Researcher: The target is a bacterial phosphonate-transporting ATPase: MFKVENVSLLYDLDKEDKTHALTHINLEIKEGQFYGILGPSGSGKSSLLYLLSGIQKPTSGKVYYKGAVLSEMEEEALAAIRLKEFGFVFQKHFLIPYMDVLHNTLVPLNSKKPDDVEKAKNLLERLGLERELKKKPYELSGGQCQRVAVARALINEPKVLFADEITASLDHKAASSVMELLEEIKAQTTILFVTHDETKIAMADEMIYLREGQLGGDKDED
The starting design is a 65-residue minibinder: MDEEDFEYFFELMEELKKKNPKAYKILKRKVKRILKKNDEDGSLRTFYSVLQLIEIMSNKVVSNR

Backbone model:
């Protein structure tokens, strides 16, 4: 699915800062697997996600997505891939405040078709939100908002889900509901799950360890 | 895209501009390219594509702090 070929990244998106540098990354990501991405703060975990999503271009090397050179694509083509092929969930959600739960979830489809509405309702029910459909974000807990963001990221049936620390603010029951849904869909949706907590990804099929911008197996320096 | 959609988008862009002006400049250029490509200005899918960028860029700023 992804191939990262001899990639180095010296700067991040917002400044000439070495904090998220990547050095000589060689990585393959296969379809239909749950990848856990681990490392200490500043290890390059987020830079790896930005690289794979086409937000950040490498200083050197290439990133491939399904055989296409993602790192050489124009912004319009990248935006189309992100919209159609990728789902994103981050620790800070950006739910649309004037839309209710159901409409927020349906945004990526831009559809009012009964089948699409039913898909959204089923997905929200799986996340324990079946009674919140007509509520707006300000009427929800932070954890409920996060689960709506998960539903929105999944409604378009993405090929890849990028998840960055998405269970950190959830109670155990809510986190379990999210993780169970992700486990169920991983056959159709490759999952890239960034976390600091190894216990949250015990069910991962593969583990990617980062330290100081390099792939590694151990945490021997921290 | 309705007037509310533009107002929300503008508010998010202004928040990023205050927190990280360099990231804001990058985001503004990317958004401009997305909007210029299409004769579908105001499409909800185009709006969501812009929101994805804002979400990704805004979370990068938070992660770096």
């Amino acid at each position: 699915m992804f191939k990262v070929e001899n990639v180095s990244l010296l700067y991040d998106l917002d400044k000439e800062d070495k904090t998220h540098a990547l050095t000589h990354i060689n990585l393959e990501i296969k379809e239909g697997q749950f990848y856990g991405i681990l490392g200490p703060s500043g290890s390059g975990k987020s830079s790896l996600l930005y690289l794979l999503s086409g937000i950040q271009k490498p200083t050197s090397g290439k990133v491939y997505y399904k055989g296409a050179v993602l790192s050489e694509m124009e912004e319009e083509a990248l935006a189309a891939i992100r919209l159609k092929e990728f789902g994103f969930v981050f620790q800070k959600h950006f739910l649309i405040p004037y839309m209710d739960v159901l409409h927020n979830t349906l945004v990526p489809l831009n559809s009012k078709k009964p089948d699409d509405v039913e898909k959204a309702k089923n997905l929200l029910e799986r996340l324990g939100l079946e009674r919140e459909l007509k509520k707006k974000p300000y009427e929800l807990s932070g954890g409920q908002c996060q689960r709506v963001a998960v539903a929105r990221a999944l409604i378009n049936e993405p090929k890849v889900l990028f998840a960055d620390e998405i269970t950190a603010s959830l109670d155990h029951k809510a986190a379990s509901s999210v993780m169970e849904l992700l486990e169920e869909i991983k056959a159709q949706t490759t999952i890239l799950f960034v976390t600091h907590d190894e216990t949250k990804i015990a069910m991962a099929d593969e583990m990617i360890y980062l330290r100081e911008g390099q792939l590694g197996g151990d945490k021997d320096e921290d | 895209m309705d007037e509310e959609d533009f107002e929300y988008f503008f508010e998010l862009m202004e928040e990023l501009k205050k927190k990280n002006p360099k990231a804001y400049k990058i985001l503004k250029r990317k958004v401009k390219r997305i909007l210029k490509k299409n004769d579908e200005d105001g499409s909800l899918r185009t709006f969501y594509s812009v929101l994805q960028l804002i979400e990704i860029m805004s979370n990068k700023v938070v992660s770096n702090r």
Where does it sit?

Modeller: Binder helix 3 lies across a hydrophobic surface including target Y50, I55, F88, F90 and F94. Helix 1 meets the target loop from F94 to Y98, and helix 2 faces the acidic target E75 and E76. All structures and binding outcomes here are predicted rather than measured.

Researcher: Does the N64M variant retain less affinity than the starting design?

Modeller: No, it is predicted to hold more, and becomes the incumbent. Asparagine's hydrogen bond to target D12 gives way to methionine packing against target Y11 and L13, suggesting that this end of helix 3 benefits from a long nonpolar side chain.

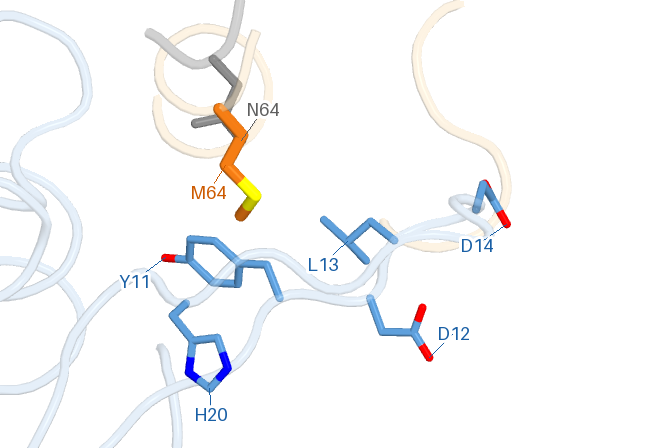
N64M, with the old side chain gray, the new one orange, and target Y11, D12 and L13 blue. These views use one predicted model apiece and draw its polar contacts as dashes; the discussion ignores those that don't recur across predictions.

Researcher: Is binding gained or reduced with I54V/M64D?

Modeller: Sharply reduced, in the prediction. The shorter valine only grazes target F94, and aspartate surrenders most of methionine's contact with target Y11 and L13. Either loss could be responsible.

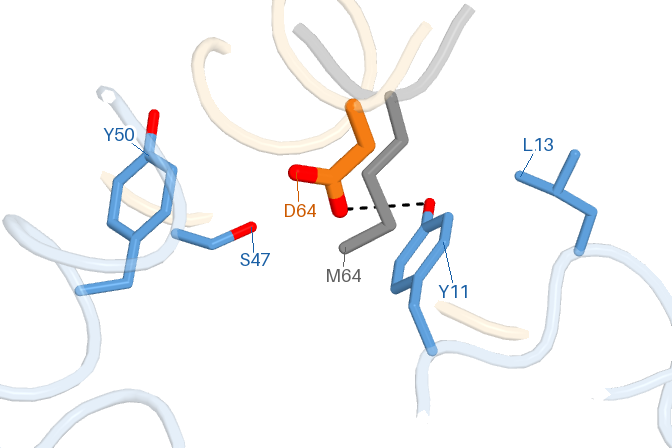
M64D beside target Y11, L13 and Y50.

Researcher: Characterise the binding outcome of K37N/F47L.

Modeller: Severely impaired predicted binding. In the incumbent, binder K37 rests against target E76 and binder F47 against target I96. The variant cannot be placed reliably, so no new contacts explain the drop.

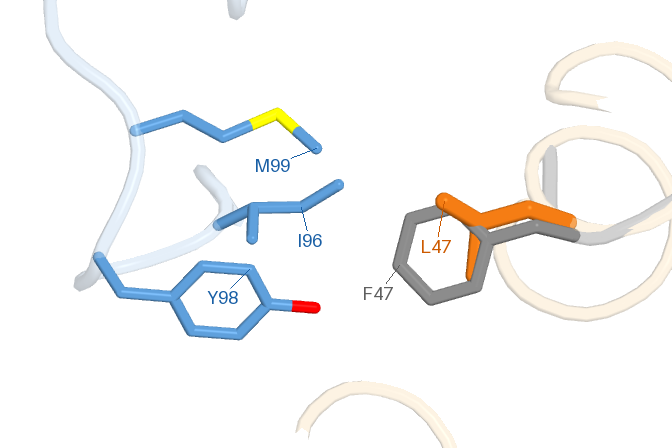
F47L beside target I96, Y98 and M99.

Researcher: Does K22Q/E55L/M64V retain less affinity than the incumbent?

Modeller: Yes, far less is predicted. Glutamine lets go of target D14, and valine of target Y11 and L13. Leucine still meets target F90 and F94, but lacks glutamate's salt bridge to target R152 and hydrogen bond to the target F94 backbone. This step cannot separate those losses.

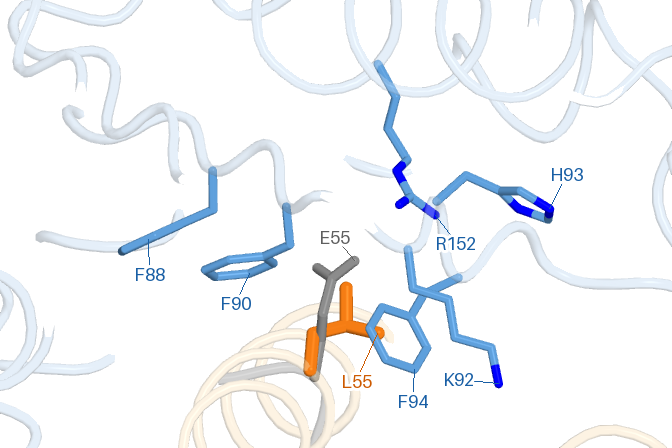
E55L among target F90, F94 and R152.

Researcher: Is binding gained or reduced with L53R/I56D/S63L?

Modeller: Greatly reduced in the model, with no dependable pose. Binder L53 and S63 only skim the target, whereas binder I56 nestles among target Y50, I55, F88 and F90. Burying a charged aspartate there is a likely cause.

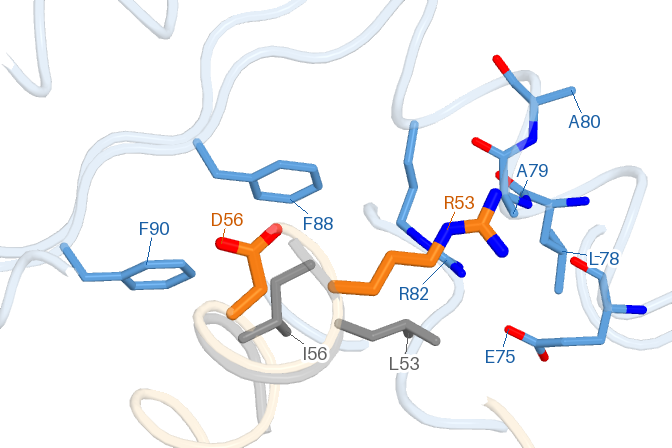
I56D and L53R laid onto the earlier pose, near target R82, F88 and F90.

Researcher: Characterise the outcome of R45V/S49N.

Modeller: Essentially unchanged predicted binding, so the incumbent stays. Valine touches target L83 and N110 just as arginine does. Asparagine reaches further than serine, meeting target L83 and hydrogen bonding to the target A79 backbone, without evident benefit.

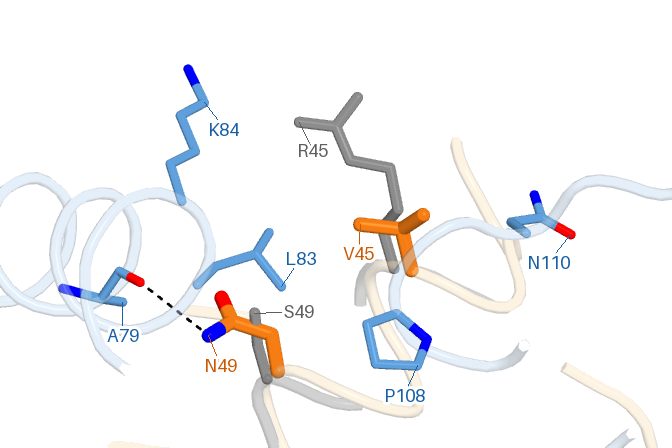
R45V and S49N near target A79, L83 and N110.

Researcher: Does K37H/Y48M/Q52E retain less affinity?

Modeller: Yes, much less is expected, and its placement is uncertain. Besides changing the lysine beside target E76, it removes a tyrosine seated among target L83, V107, P108 and R152. Glutamate also cannot donate the hydrogen bond that binder Q52 offers the target R82 backbone. Any of these could matter.

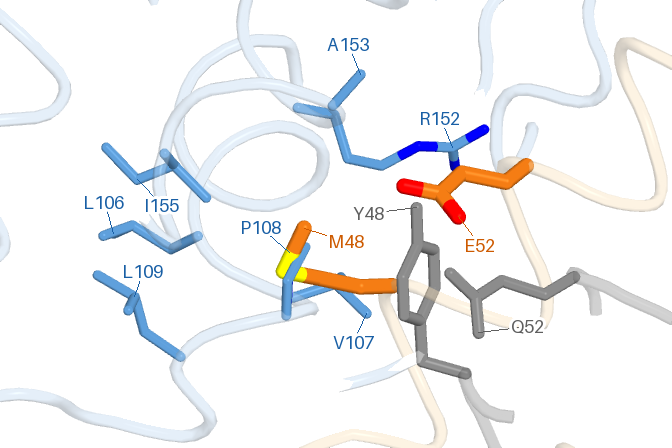
Y48M and Q52E laid onto the earlier pose, near target V107, P108 and R152.

Researcher: Is binding gained or reduced with S43N/L44D?

Modeller: Gained, by prediction, and both edits join the incumbent. Binder position 43 makes no lasting contact either way. Position 44 trades packing against target V107 and N110 for a backbone hydrogen bond to N110, while binder F47 now reaches target V107. The more polar loop may seat helix 3 better.

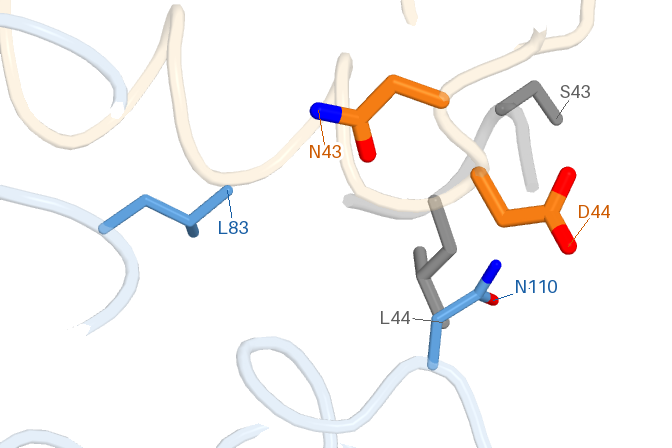
L44D and S43N near target L83 and N110, with the old binder laid onto the new pose.

Researcher: Characterise the outcome of E55M/I56L/N59H.

Modeller: Improved predicted binding, and all three carry forward. Methionine gives up glutamate's polar bonds but adds target F88 to its aromatic neighbours. Leucine keeps position 56 hydrophobic, exchanging target Y50 for target S53. Histidine drops asparagine's bond to the target K92 backbone and hydrogen bonds to target Y50 and D164. Fuller coverage of the aromatic patch plausibly helps, though no single edit can take the credit.

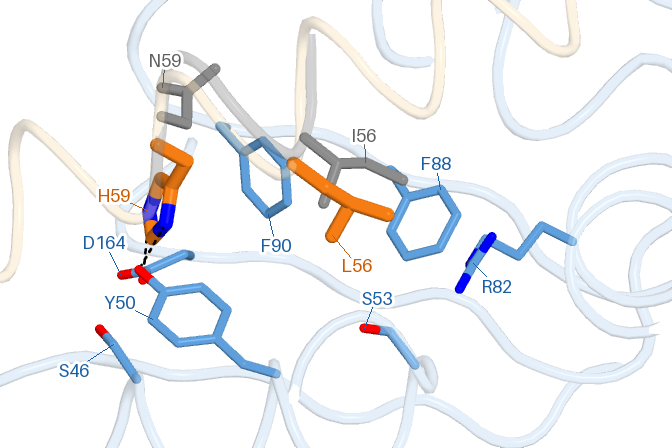
I56L and N59H among target Y50, F88, F90 and D164.

Researcher: Does E15P/L56A retain less affinity?

Modeller: Yes, far less in the model, which finds no convincing pose. Proline removes a salt bridge to target K92 and may distort helix 1. Alanine is probably too small to fill leucine's place against target S53, I55, F88 and F90.

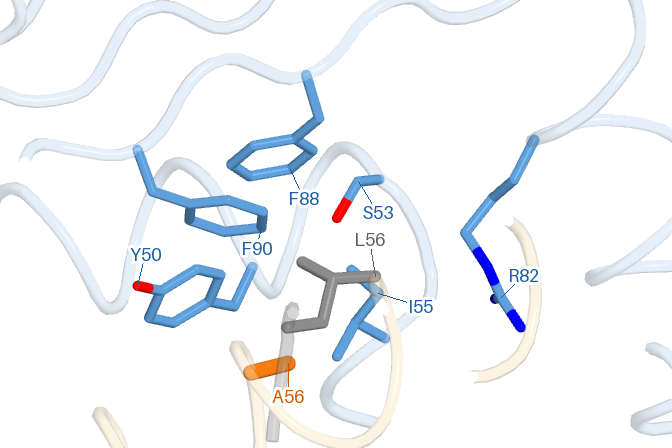
L56A facing target S53, I55, F88 and F90.

Researcher: Is binding gained or reduced with K30R?

Modeller: Neither; predicted binding is about the same, and lysine stays. Arginine preserves the salt bridge to target E75 and swaps packing against target I55 for a hydrogen bond to its backbone. Either positive side chain seems to serve.

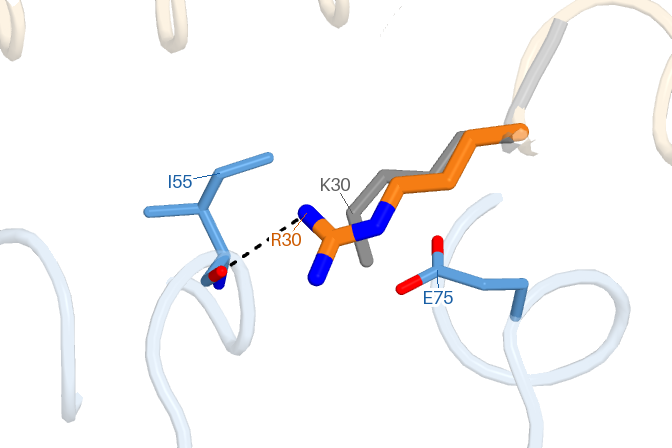
K30R beside target I55 and E75.

Researcher: Characterise the outcome of K30R/S49A.

Modeller: Practically unchanged predicted binding, and neither edit is kept. Arginine again pairs with target E75, while alanine, like serine, merely brushes target L83. The serine hydroxyl appears dispensable.

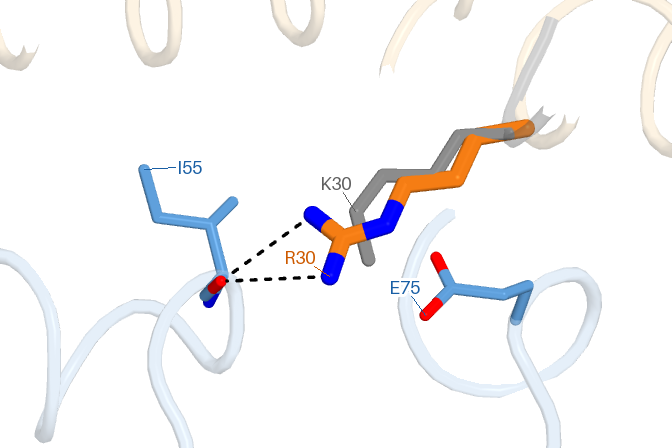
K30R in the K30R/S49A variant, with target I55 and E75.

Researcher: Does K60A retain less affinity?

Modeller: Yes, it is predicted to retain less. Alanine still contacts target Y50 but loses lysine's hydrogen bond to target Q56, and binder M64 slips off target H20. Since this edit stands alone, it suggests that lysine's reach and polar tip are useful here.

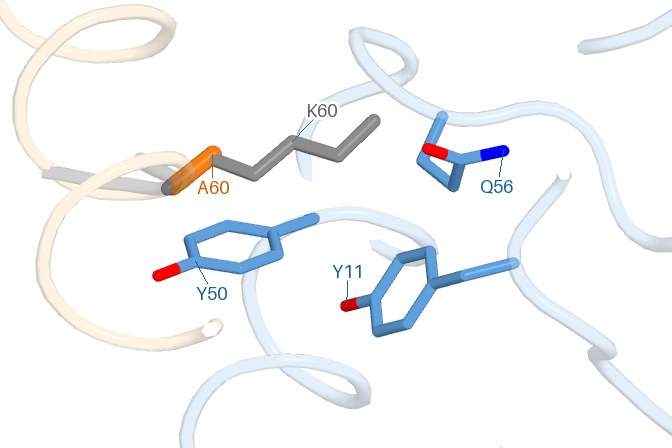
K60A near target Y11, Y50 and Q56.

Researcher: Is binding gained or reduced with L12V/K37E/I54E?

Modeller: Heavily reduced, by prediction, with no trustworthy placement. Valine shortens a side chain resting on target F94, and I54E puts a charge near that same ring. K37E brings an acid up to target E76, where repulsion is plausible.

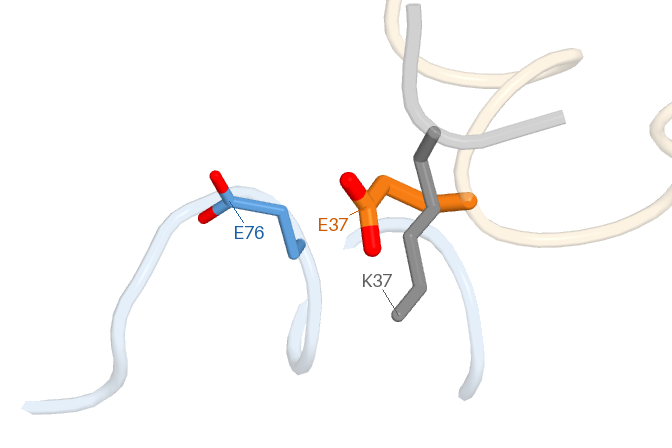
K37E beside target E76.

Researcher: Characterise the outcome of Q52Y.

Modeller: Strongly impaired predicted binding. Glutamine hydrogen bonds to the backbone of target R82 and L83 and lies against target F88. A bulky tyrosine probably cannot reproduce that fit, although the variant has no reliable pose to confirm it.

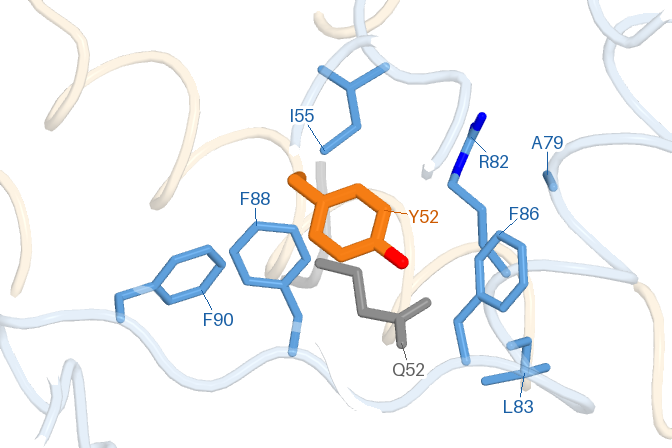
Q52Y among target R82, L83 and F88.

Researcher: Does K37A/F47L retain less affinity?

Modeller: No, about the same is predicted, and the incumbent stands. Leucine keeps phenylalanine's contacts with target I96 and V107, while alanine hardly reaches target E76. The drop with K37N/F47L may therefore reflect asparagine, a poor helix former, or that step's different background.

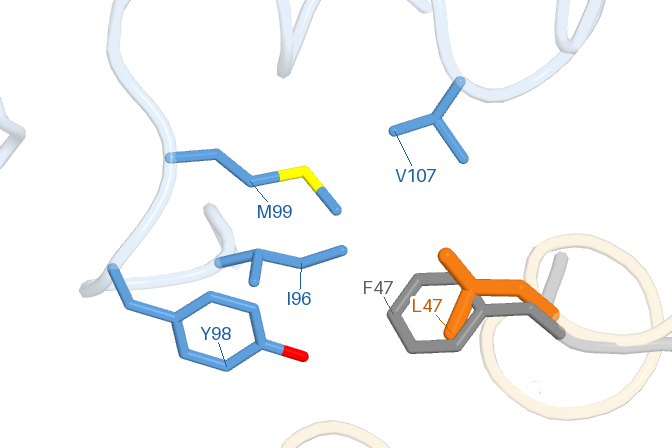
F47L beside target I96 and V107.

Researcher: Is binding gained or reduced with K22G?

Modeller: Neither; it's roughly unchanged in the model, so lysine remains. Neither residue holds a steady contact with the target in this design, which may explain the indifference.

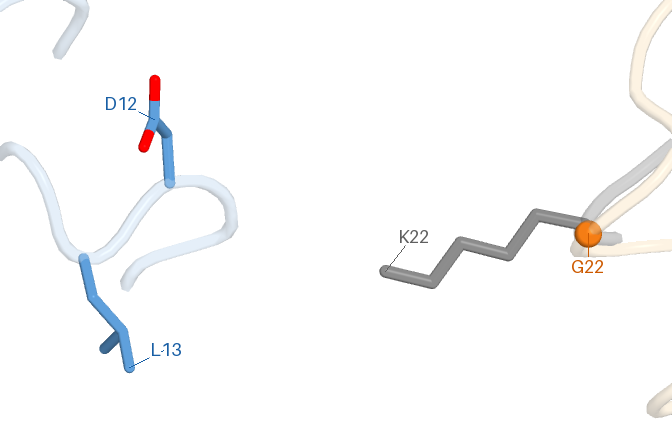
K22G with target D12 and L13.

Researcher: Characterise the outcome of L51S/M57Q/S58K.

Modeller: Greatly impaired predicted binding. Serine loses leucine's light contacts around target F94 and I96, glutamine withdraws from target I55, and lysine takes serine's place against target F94. Helix 1 also loses contacts with target K92, F94 and L95, so the added polarity may unsettle both helices.

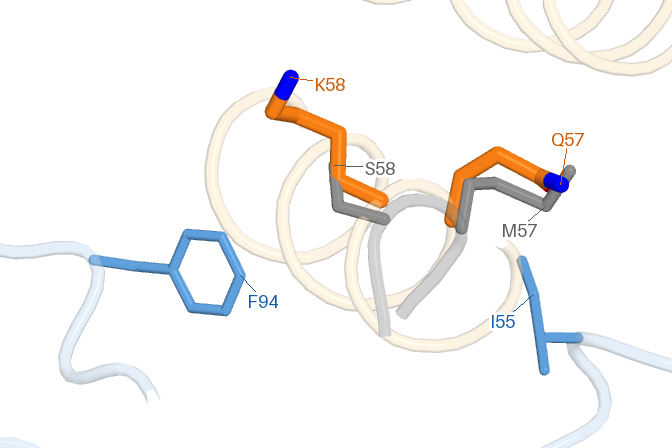
S58K and M57Q near target I55 and F94.

Researcher: Which design is best overall?

Modeller: The incumbent, carrying S43N/L44D/E55M/I56L/N59H/N64M, is predicted to bind far better than the start, with a confidently modelled interface. Its sequence is: MDEEDFEYFFELMEELKKKNPKAYKILKRKVKRILKKNDEDGNDRTFYSVLQLIMLMSHKVVSMR

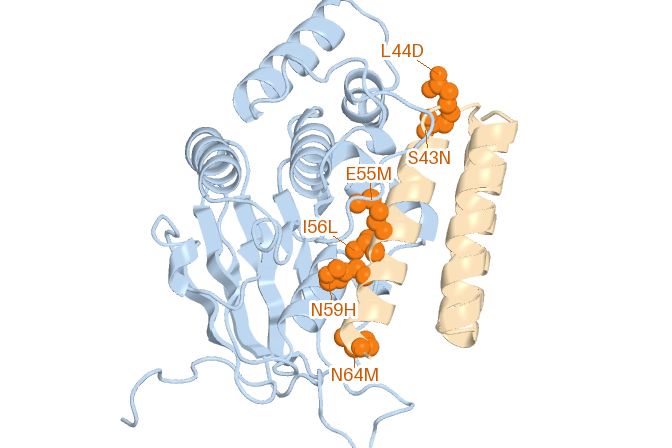
The final complex, with the target pale blue, the binder pale orange and the changed side chains as orange spheres.

Researcher: What does this target want from a binder?

Modeller: The predictions favor a hydrophobic face on helix 3: binder M55 and L56 over target F88 and F90, binder Y48 against target L83 and P108, and binder M64 beside target Y11. Around it they favor well-placed hydrogen bonds, from binder Q52 to the target backbone, binder K60 to target Q56, binder H59 to target Y50 and D164, and binder D44 to target N110. Single edits support binder Q52, K60 and M64; the others rest on combined edits. Binder Y8 and L12 cover the loop around target F94, and lysine or arginine at binder position 30 complements target E75.

They disfavor tyrosine at binder position 52 and alanine at 60. Less certainly, they argue against a charged or tiny residue at 56, a short one at 64, an acid facing target E76, and new charges beside target F94.